Q: The target is the RNA polymerase sigma-70 region 2 domain-containing protein from Lutibacter.

Target sequence: MNKKPHADNIYIEALLKNDSRVLSKIYENFSHKIVAYVKKNNGNADDAQDIIQETLVTIFHQAKEKNFILTCPFDAYFYLLCKRRWLNELKKRGNNRVTILEDDTSITVEQEQQVEETELFEQQHQLFELKFKELGKKCQELLKTSFKIKSMEKVAEILGVTYGYARKKKSQCLGKLTQLVKSSNKFHQLKEY

Starting binder sequence: MDFSFEDLFVQWIIEVLREAGSDDEVDRLIELLESGNGSPEERRRLVRELARIWLKYLNSQSQ

In silico complex, binder last:
Amino acid sequence: MNKKPHADNIYIEALLKNDSRVLSKIYENFSHKIVAYVKKNNGNADDAQDIIQETLVTIFHQAKEKNFILTCPFDAYFYLLCKRRWLNELKKRGNNRVTILEDDTSITVEQEQQVEETELFEQQHQLFELKFKELGKKCQELLKTSFKIKSMEKVAEILGVTYGYARKKKSQCLGKLTQLVKSSNKFHQLKEY
Amino acid sequence: MDFSFEDLFVQWIIEVLREAGSDDEVDRLIELLESGNGSPEERRRLVRELARIWLKYLNSQSQ
Repeated sequence: MNKKPHADNIYIEALLKNDSRVLSKIYENFSHKIVAYVKKNNGNADDAQDIIQETLVTIFHQAKEKNFILTCPFDAYFYLLCKRRWLNELKKRGNNRVTILEDDTSITVEQEQQVEETELFEQQHQLFELKFKELGKKCQELLKTSFKIKSMEKVAEILGVTYGYARKKKSQCLGKLTQLVKSSNKFHQLKEY
Repeated sequence: MDFSFEDLFVQWIIEVLREAGSDDEVDRLIELLESGNGSPEERRRLVRELARIWLKYLNSQSQ
């Protein structure tokens, strides 16, 4: 079964039309993960900016010349290509060679595994966020406070409850969050990766 | 007050694995992460490894 076109093809169409508002949105909404990734991997903000710009040019050419149709979220695809391009740049720097080919955007099995692990983490994190938001407001506040402040006595004081109540409620909130995550369809789809 | 959802997720993973009675390797990974030592790349790898263990743990629990 072929994958269906993703709704995010609106970003591909906007790139083809050189729509500056959408380009600004892409940079504002999706670039922070690229910047973080590049900085974590021996780069700086200027490197990240270059990678982002070069990647957008690549996506433009794919759309214009190869009838590319996006079948996944744009941010996942954009991030994958930015990571591939940065990894190739690191290889160039570490190998002390100037052997960059126009088609040197291919990735190795090791690079592909790293992308898959990042994608899995992103899906896990997004599932958590969705289910955390489904908790009642009191659970959200209690958990946020308890993760930040390690003393449950201080947590109880901040929230205006007894120490015993805070500890018992935290356990109940964590149990509920686990149940929400495990019962979701998205969680079971993570198993198939 | 602006604790990111990624930070909350990592803290939740730690809470879950500690309550599960984690083994020596998991405890070492958590201790390394919480020490704050190491490069950003090393932190990233620790977080991904803990998240992978977390996923396996939740899958192993009876439904």

A: All structures and binding effects here are computed by a model rather than measured.

Q: The binder's E6 touches target F121 and H125, and its E15 meets F147 and salt-bridges to K170. Is E6D+E15K a predicted upgrade or downgrade?

A: A large downgrade, so the starting design remains the parent sequence. D6 keeps H125 but loses F121, and K15 touches only L174. Swapping the partner of K170 for a like charge probably hurts, though E6D may contribute.

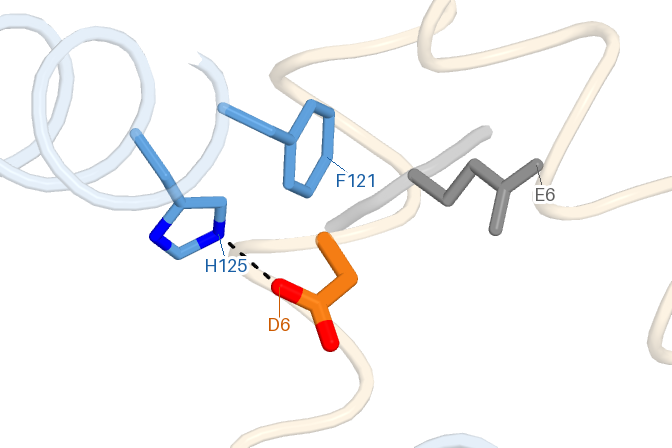
E6D beside target F121 and H125, with the old side chain gray, the new one orange and target residues blue. These views use one predicted model apiece and draw its polar contacts as dashes; a bond that most other predictions lack is treated as absent in the text.

Q: Binder V47 touches target F121, and L55 lies against L120, F187 and L190. How would V47N+L55I change the modelled interaction?

A: It likely wouldn't, and the parent stays. N47 still meets F121, while I55 keeps only F187. A new salt bridge from binder R52 to target E117 may compensate.

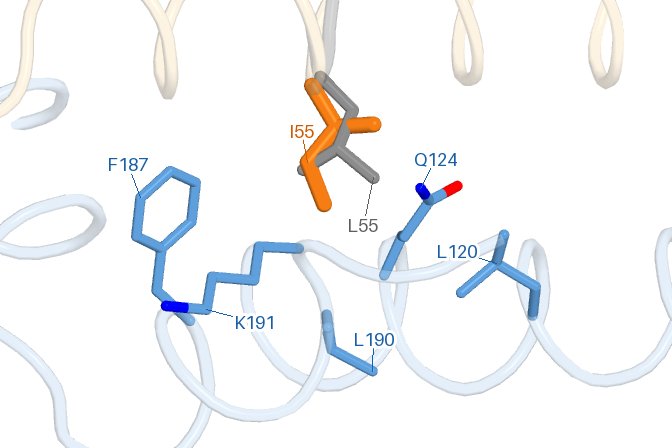
L55I with target L120, F187 and L190.

Q: Binder L8 nestles among target F128, F132, K144 and F147, and F9 among F121, Q124, H125 and F128. Statement: L8Q+F9Y would impair recognition. True?

A: True, predicted recognition suffers badly, and both substitutions are dropped. The model cannot place this binder reliably. Both add polar groups to a phenylalanine-rich surface, where burying them is probably costly.

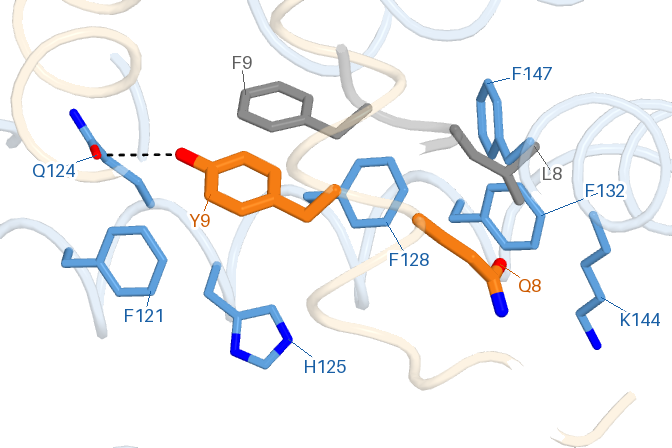
L8Q+F9Y with target F121, F128, F132 and F147.

Q: Binder F5 rests on target E129, F132 and K133, while Q61 grazes K182. Could F5L+Q61R give a tighter hold?

A: No, the predicted hold is looser, so the parent stands. The binder shifts, L5 retains only E129, and R61 remains peripheral. Lost contact with F132 and K133 may be responsible.

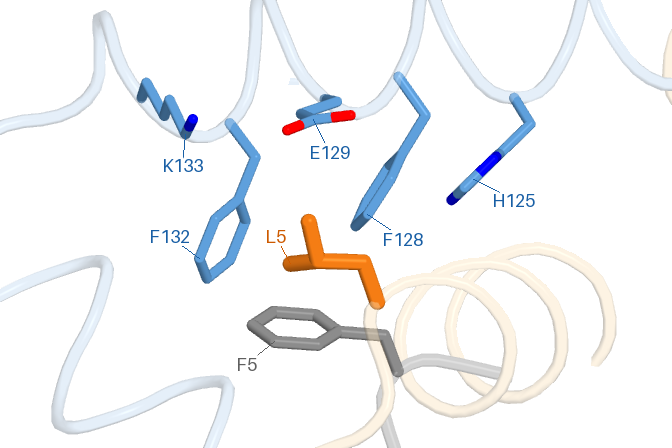
F5L with target E129, F132 and K133.

Q: With F5 back on that patch and binder N59 touching target F187, does F5W+N59R strengthen or weaken the complex?

A: It strengthens the predicted complex and becomes the parent sequence. W5 adds target F128 and a hydrogen bond to E129. R59 hydrogen-bonds to the backbone of F187 and L190 and salt-bridges to E192. Either larger side chain could explain the gain.

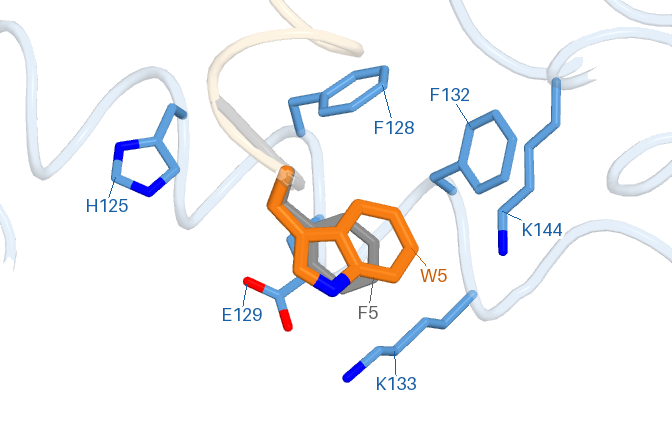
F5W with target F128, E129, F132 and K133, the old binder overlaid on the new pose.

Q: Binder S4 hydrogen-bonds to target E65, A51 touches F121, and R59 holds F187, L190 and E192. Could S4D+A51L+R59Q boost affinity?

A: No, predicted binding falls sharply, and none is kept. No trustworthy pose emerges, so I can only infer causes: D4 may repel E65, L51 may crowd F121, and Q59 cannot form a salt bridge.

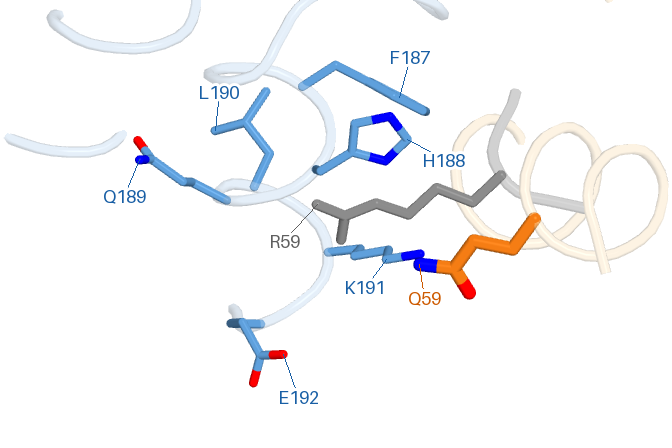
R59Q with target F187, L190 and E192.

Q: Binder W5 covers target F128, E129, F132 and K133; E6 now meets E65, K66 and F121; A51 touches F121. Is W5D+E6L+A51H an upgrade or a downgrade?

A: A large predicted downgrade, leaving the parent unchanged. The binder moves, and neither D5 nor L6 keeps a stable contact, although H51 still meets F121. Aspartate plausibly suits neither the nearby phenylalanines nor acidic E129.

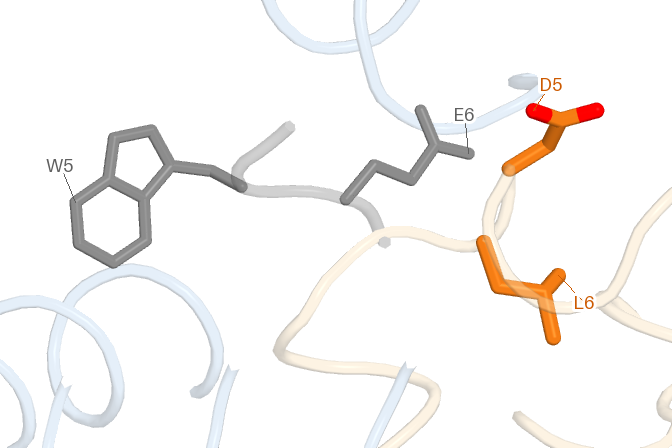
W5D+E6L, the old binder overlaid on the new pose, with no target residue near enough to draw.

Q: Binder E6 sits near the like-charged target E65, and L58 leans on K182 and F187. How would E6D+L58Y change the interaction?

A: It would greatly weaken it in the model, so neither is adopted. D6 trades F121 for a hydrogen bond to H125 and stays near E65. Y58 adds a hydrogen bond to T178, but binder W12 loses that residue, perhaps through crowding.

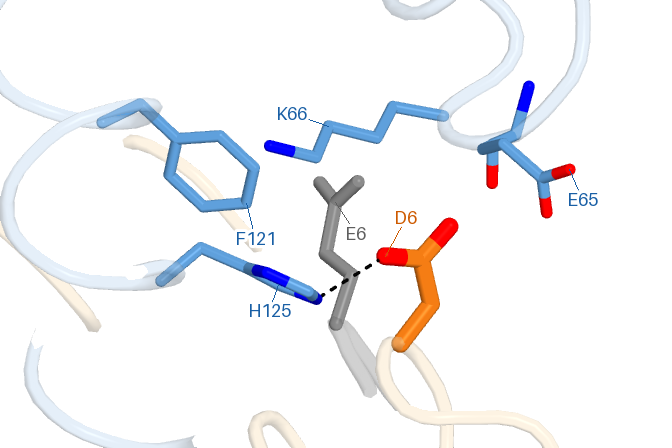
E6D with target E65, K66, F121 and H125.

Q: Take the same binder residues, E6 by target E65 and L58 on K182 and F187. Statement: E6D+L58A would impair recognition. True?

A: True, predicted recognition is impaired, and the parent stays. D6 again loses F121, while A58 keeps both neighbours. The drop is smaller than with E6D+L58Y, suggesting that alanine fits here better than tyrosine. E6D's own cost remains uncertain.

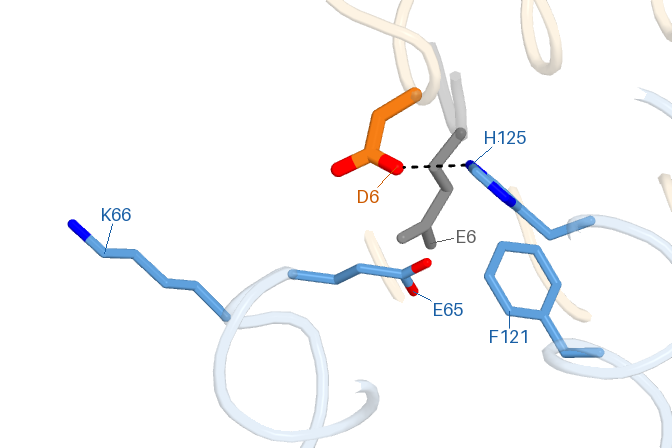
E6D, from the L58A variant, with target E65, F121 and H125.

Q: Binder L8 touches target F128, K144 and F147, and W12 spans F128, F147, L177, T178 and V181. Could L8M+W12Y tighten the hold?

A: No, the predicted hold stays similar, and neither is retained. M8 also reaches F132. Y12 loses V181, gains L174 and hydrogen-bonds to T178. Keeping one flexible nonpolar chain and one aromatic ring probably preserves the fit.

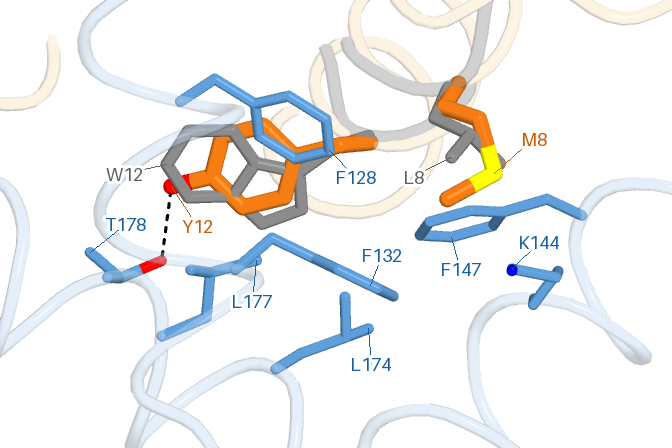
L8M+W12Y with target F128, F132, F147 and T178.

Q: Binder A51 touches target F121, and L55 now meets F187, L190 and E192. Does A51S+L55Q strengthen or weaken the complex?

A: Neither, by prediction, so the parent is unchanged. Both new residues hydrogen-bond to target Q124, and Q55 also bonds to the backbone of K191 while losing F187. The polar gains may simply balance the nonpolar loss.

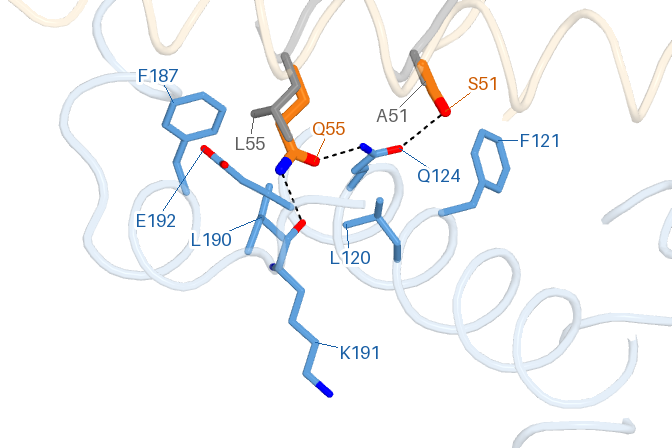
A51S+L55Q with target F121, Q124, L190 and K191.

Q: Binder R44 touches target F68 and hydrogen-bonds to the backbone of N67, and L55 is back beside F187, L190 and E192. Could R44M+L55P boost affinity?

A: No, predicted binding stays level, and both are set aside. M44 lies along target N67, F68 and I69, while P55 keeps only F187. Proline usually disrupts helices, and the contacts don't explain why it is tolerated.

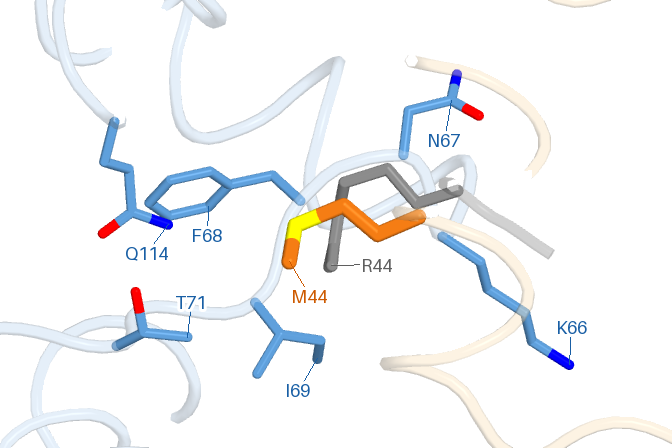
R44M with target N67, F68 and I69.

Q: Binder W5 covers the patch around target F132, E15 pairs with K170, and E41 touches target N2. Is W5L+E15Y+E41N an upgrade or a downgrade?

A: A predicted downgrade, and the parent stands. L5 keeps only E129 and F132, Y15 touches F147 and L174, and N41 bonds to the backbone of target K3. As with E15K, the K170 salt bridge disappears, which may matter.

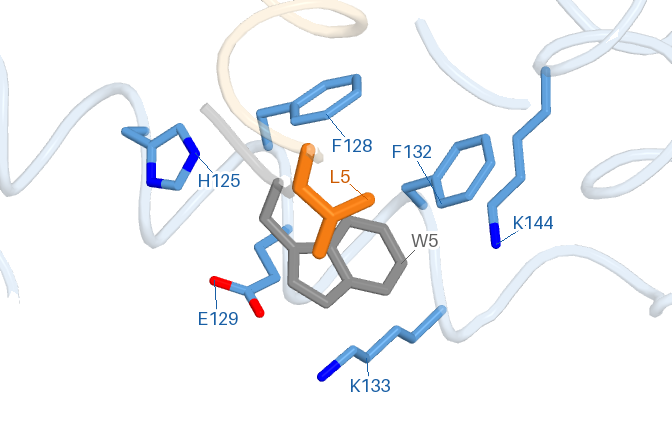
W5L with target F128, E129, F132 and K133.

Q: Binder W5 has that same patch, D27 has no lasting target contact, and R44 meets target N67 and F68. How would W5T+D27A+R44Q change the interaction?

A: The model suggests it wouldn't, so nothing carries forward. T5 touches E129 and hydrogen-bonds to H125, A27 stays clear, and Q44 adds a bond to the backbone of I69. These bonds may offset the missing ring, so position 5 apparently need not be aromatic.

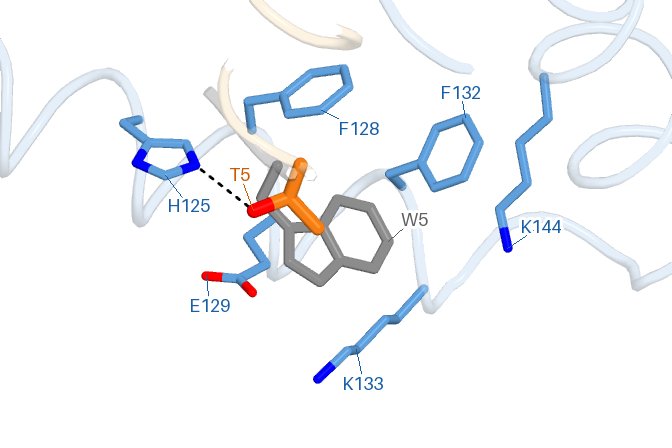
W5T with target H125, E129 and F132.

Q: Binder L8 and F9 both lie against target F128, with L8 also on F147 and F9 on F121. Statement: L8D+F9R would impair recognition. True?

A: True, severely so in the prediction, and both are discarded. The pose changes, with D8 salt-bridging to target K144 and R9 to E65, while R9 loses F121, Q124 and H125. Salt bridges seem a poor substitute for nonpolar packing here.

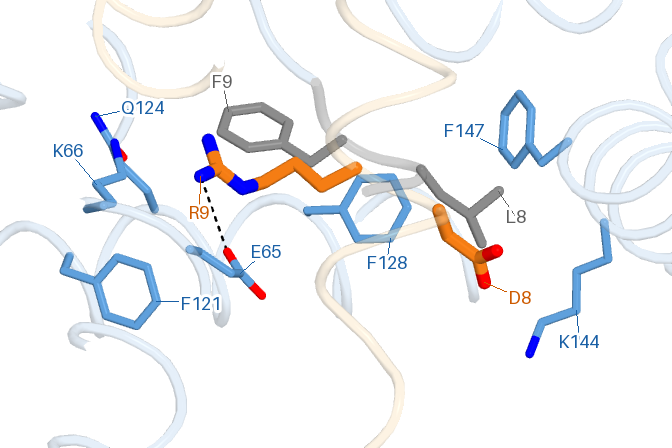
L8D+F9R with target E65, F128, K144 and F147.

Q: Binder R48 salt-bridges to target E117 and hydrogen-bonds to T118, L55 meets F187, L190 and E192, and K56 skims E192. Could R48H+L55Q+K56R tighten the hold?

A: Yes, the predicted hold is tighter, making this the parent sequence. H48 settles against F121. Q55 bonds to Q124 and the K191 backbone while keeping F187 and L190, and R56 only brushes Y193. L55Q brought no gain alongside A51S, so the combination may matter.

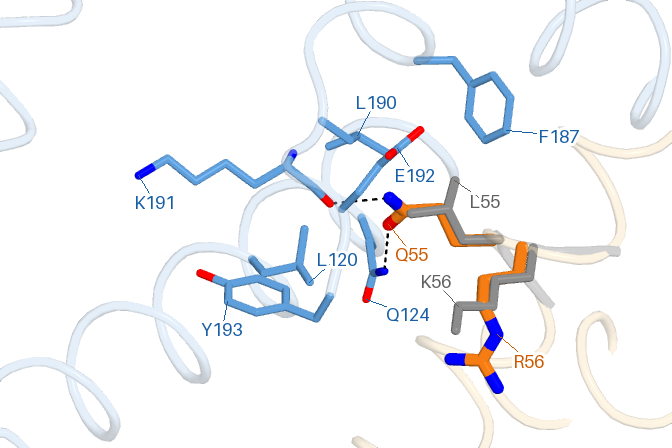
L55Q+K56R with target Q124, F187, K191 and Y193.

Q: Binder F3 rests on target K148, while R44 and Q61 only graze N67 and K182. Does F3Q+R44L+Q61E strengthen or weaken the complex?

A: Neither, in the model, and the parent stays. Q3 keeps K148 and bonds to the backbone of K144, L44 touches T71, and E61 salt-bridges to K182. These contacts may be too exposed to add much.

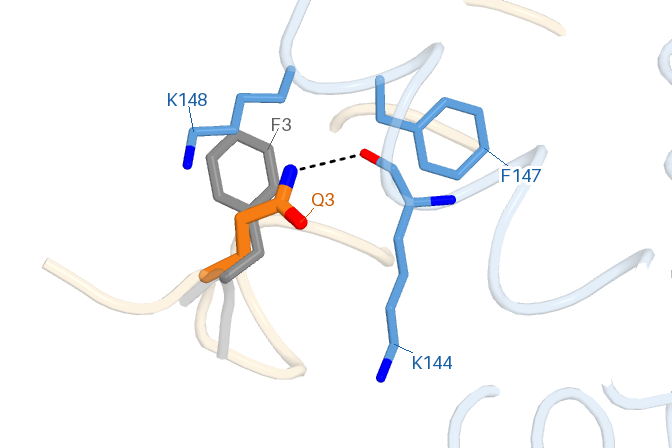
F3Q with target K144, F147 and K148.

Q: Which design comes out best overall?

A: The one carrying F5W+R48H+L55Q+K56R+N59R, which is predicted to bind better than the start, with a confidently modelled interface.

Final sequence: MDFSWEDLFVQWIIEVLREAGSDDEVDRLIELLESGNGSPEERRRLVHELARIWQRYLRSQSQ

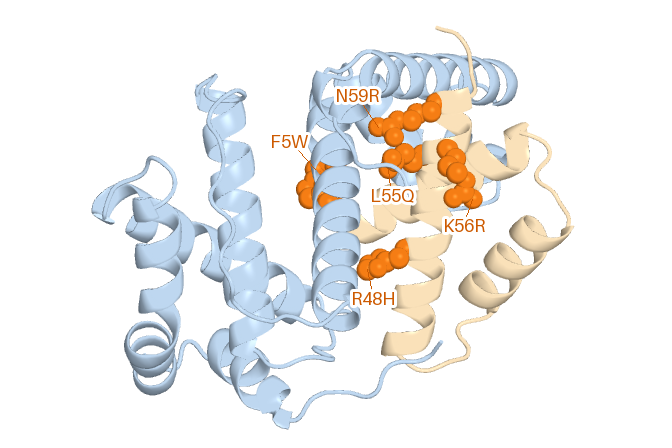
The final complex, with the target pale blue, the binder pale orange and side chains that differ from the start as orange spheres.

Q: What does this target want from a binder?

A: The predictions favor nonpolar side chains on the binder's first helix, facing target F121, F128 and F147: leucine or methionine at 8, phenylalanine at 9 and an aromatic at 12. They also favor glutamate at 15, opposite target K170, and tryptophan at 5, although threonine is tolerated in one combination.

On the binder's third helix, they favor histidine at 48 and a small residue at 51 against target F121, glutamine at 55 reaching Q124, leucine at 58, and arginine at 59 beside E192. Positions 44 and 55 accept varied chemistry.

They disfavor polar or charged pairs at 8 and 9, losing the acid at 15, aspartate at 5 or 6, and bulk at 51 or 58. Every substitution comes with others, so these preferences are inferences from combinations.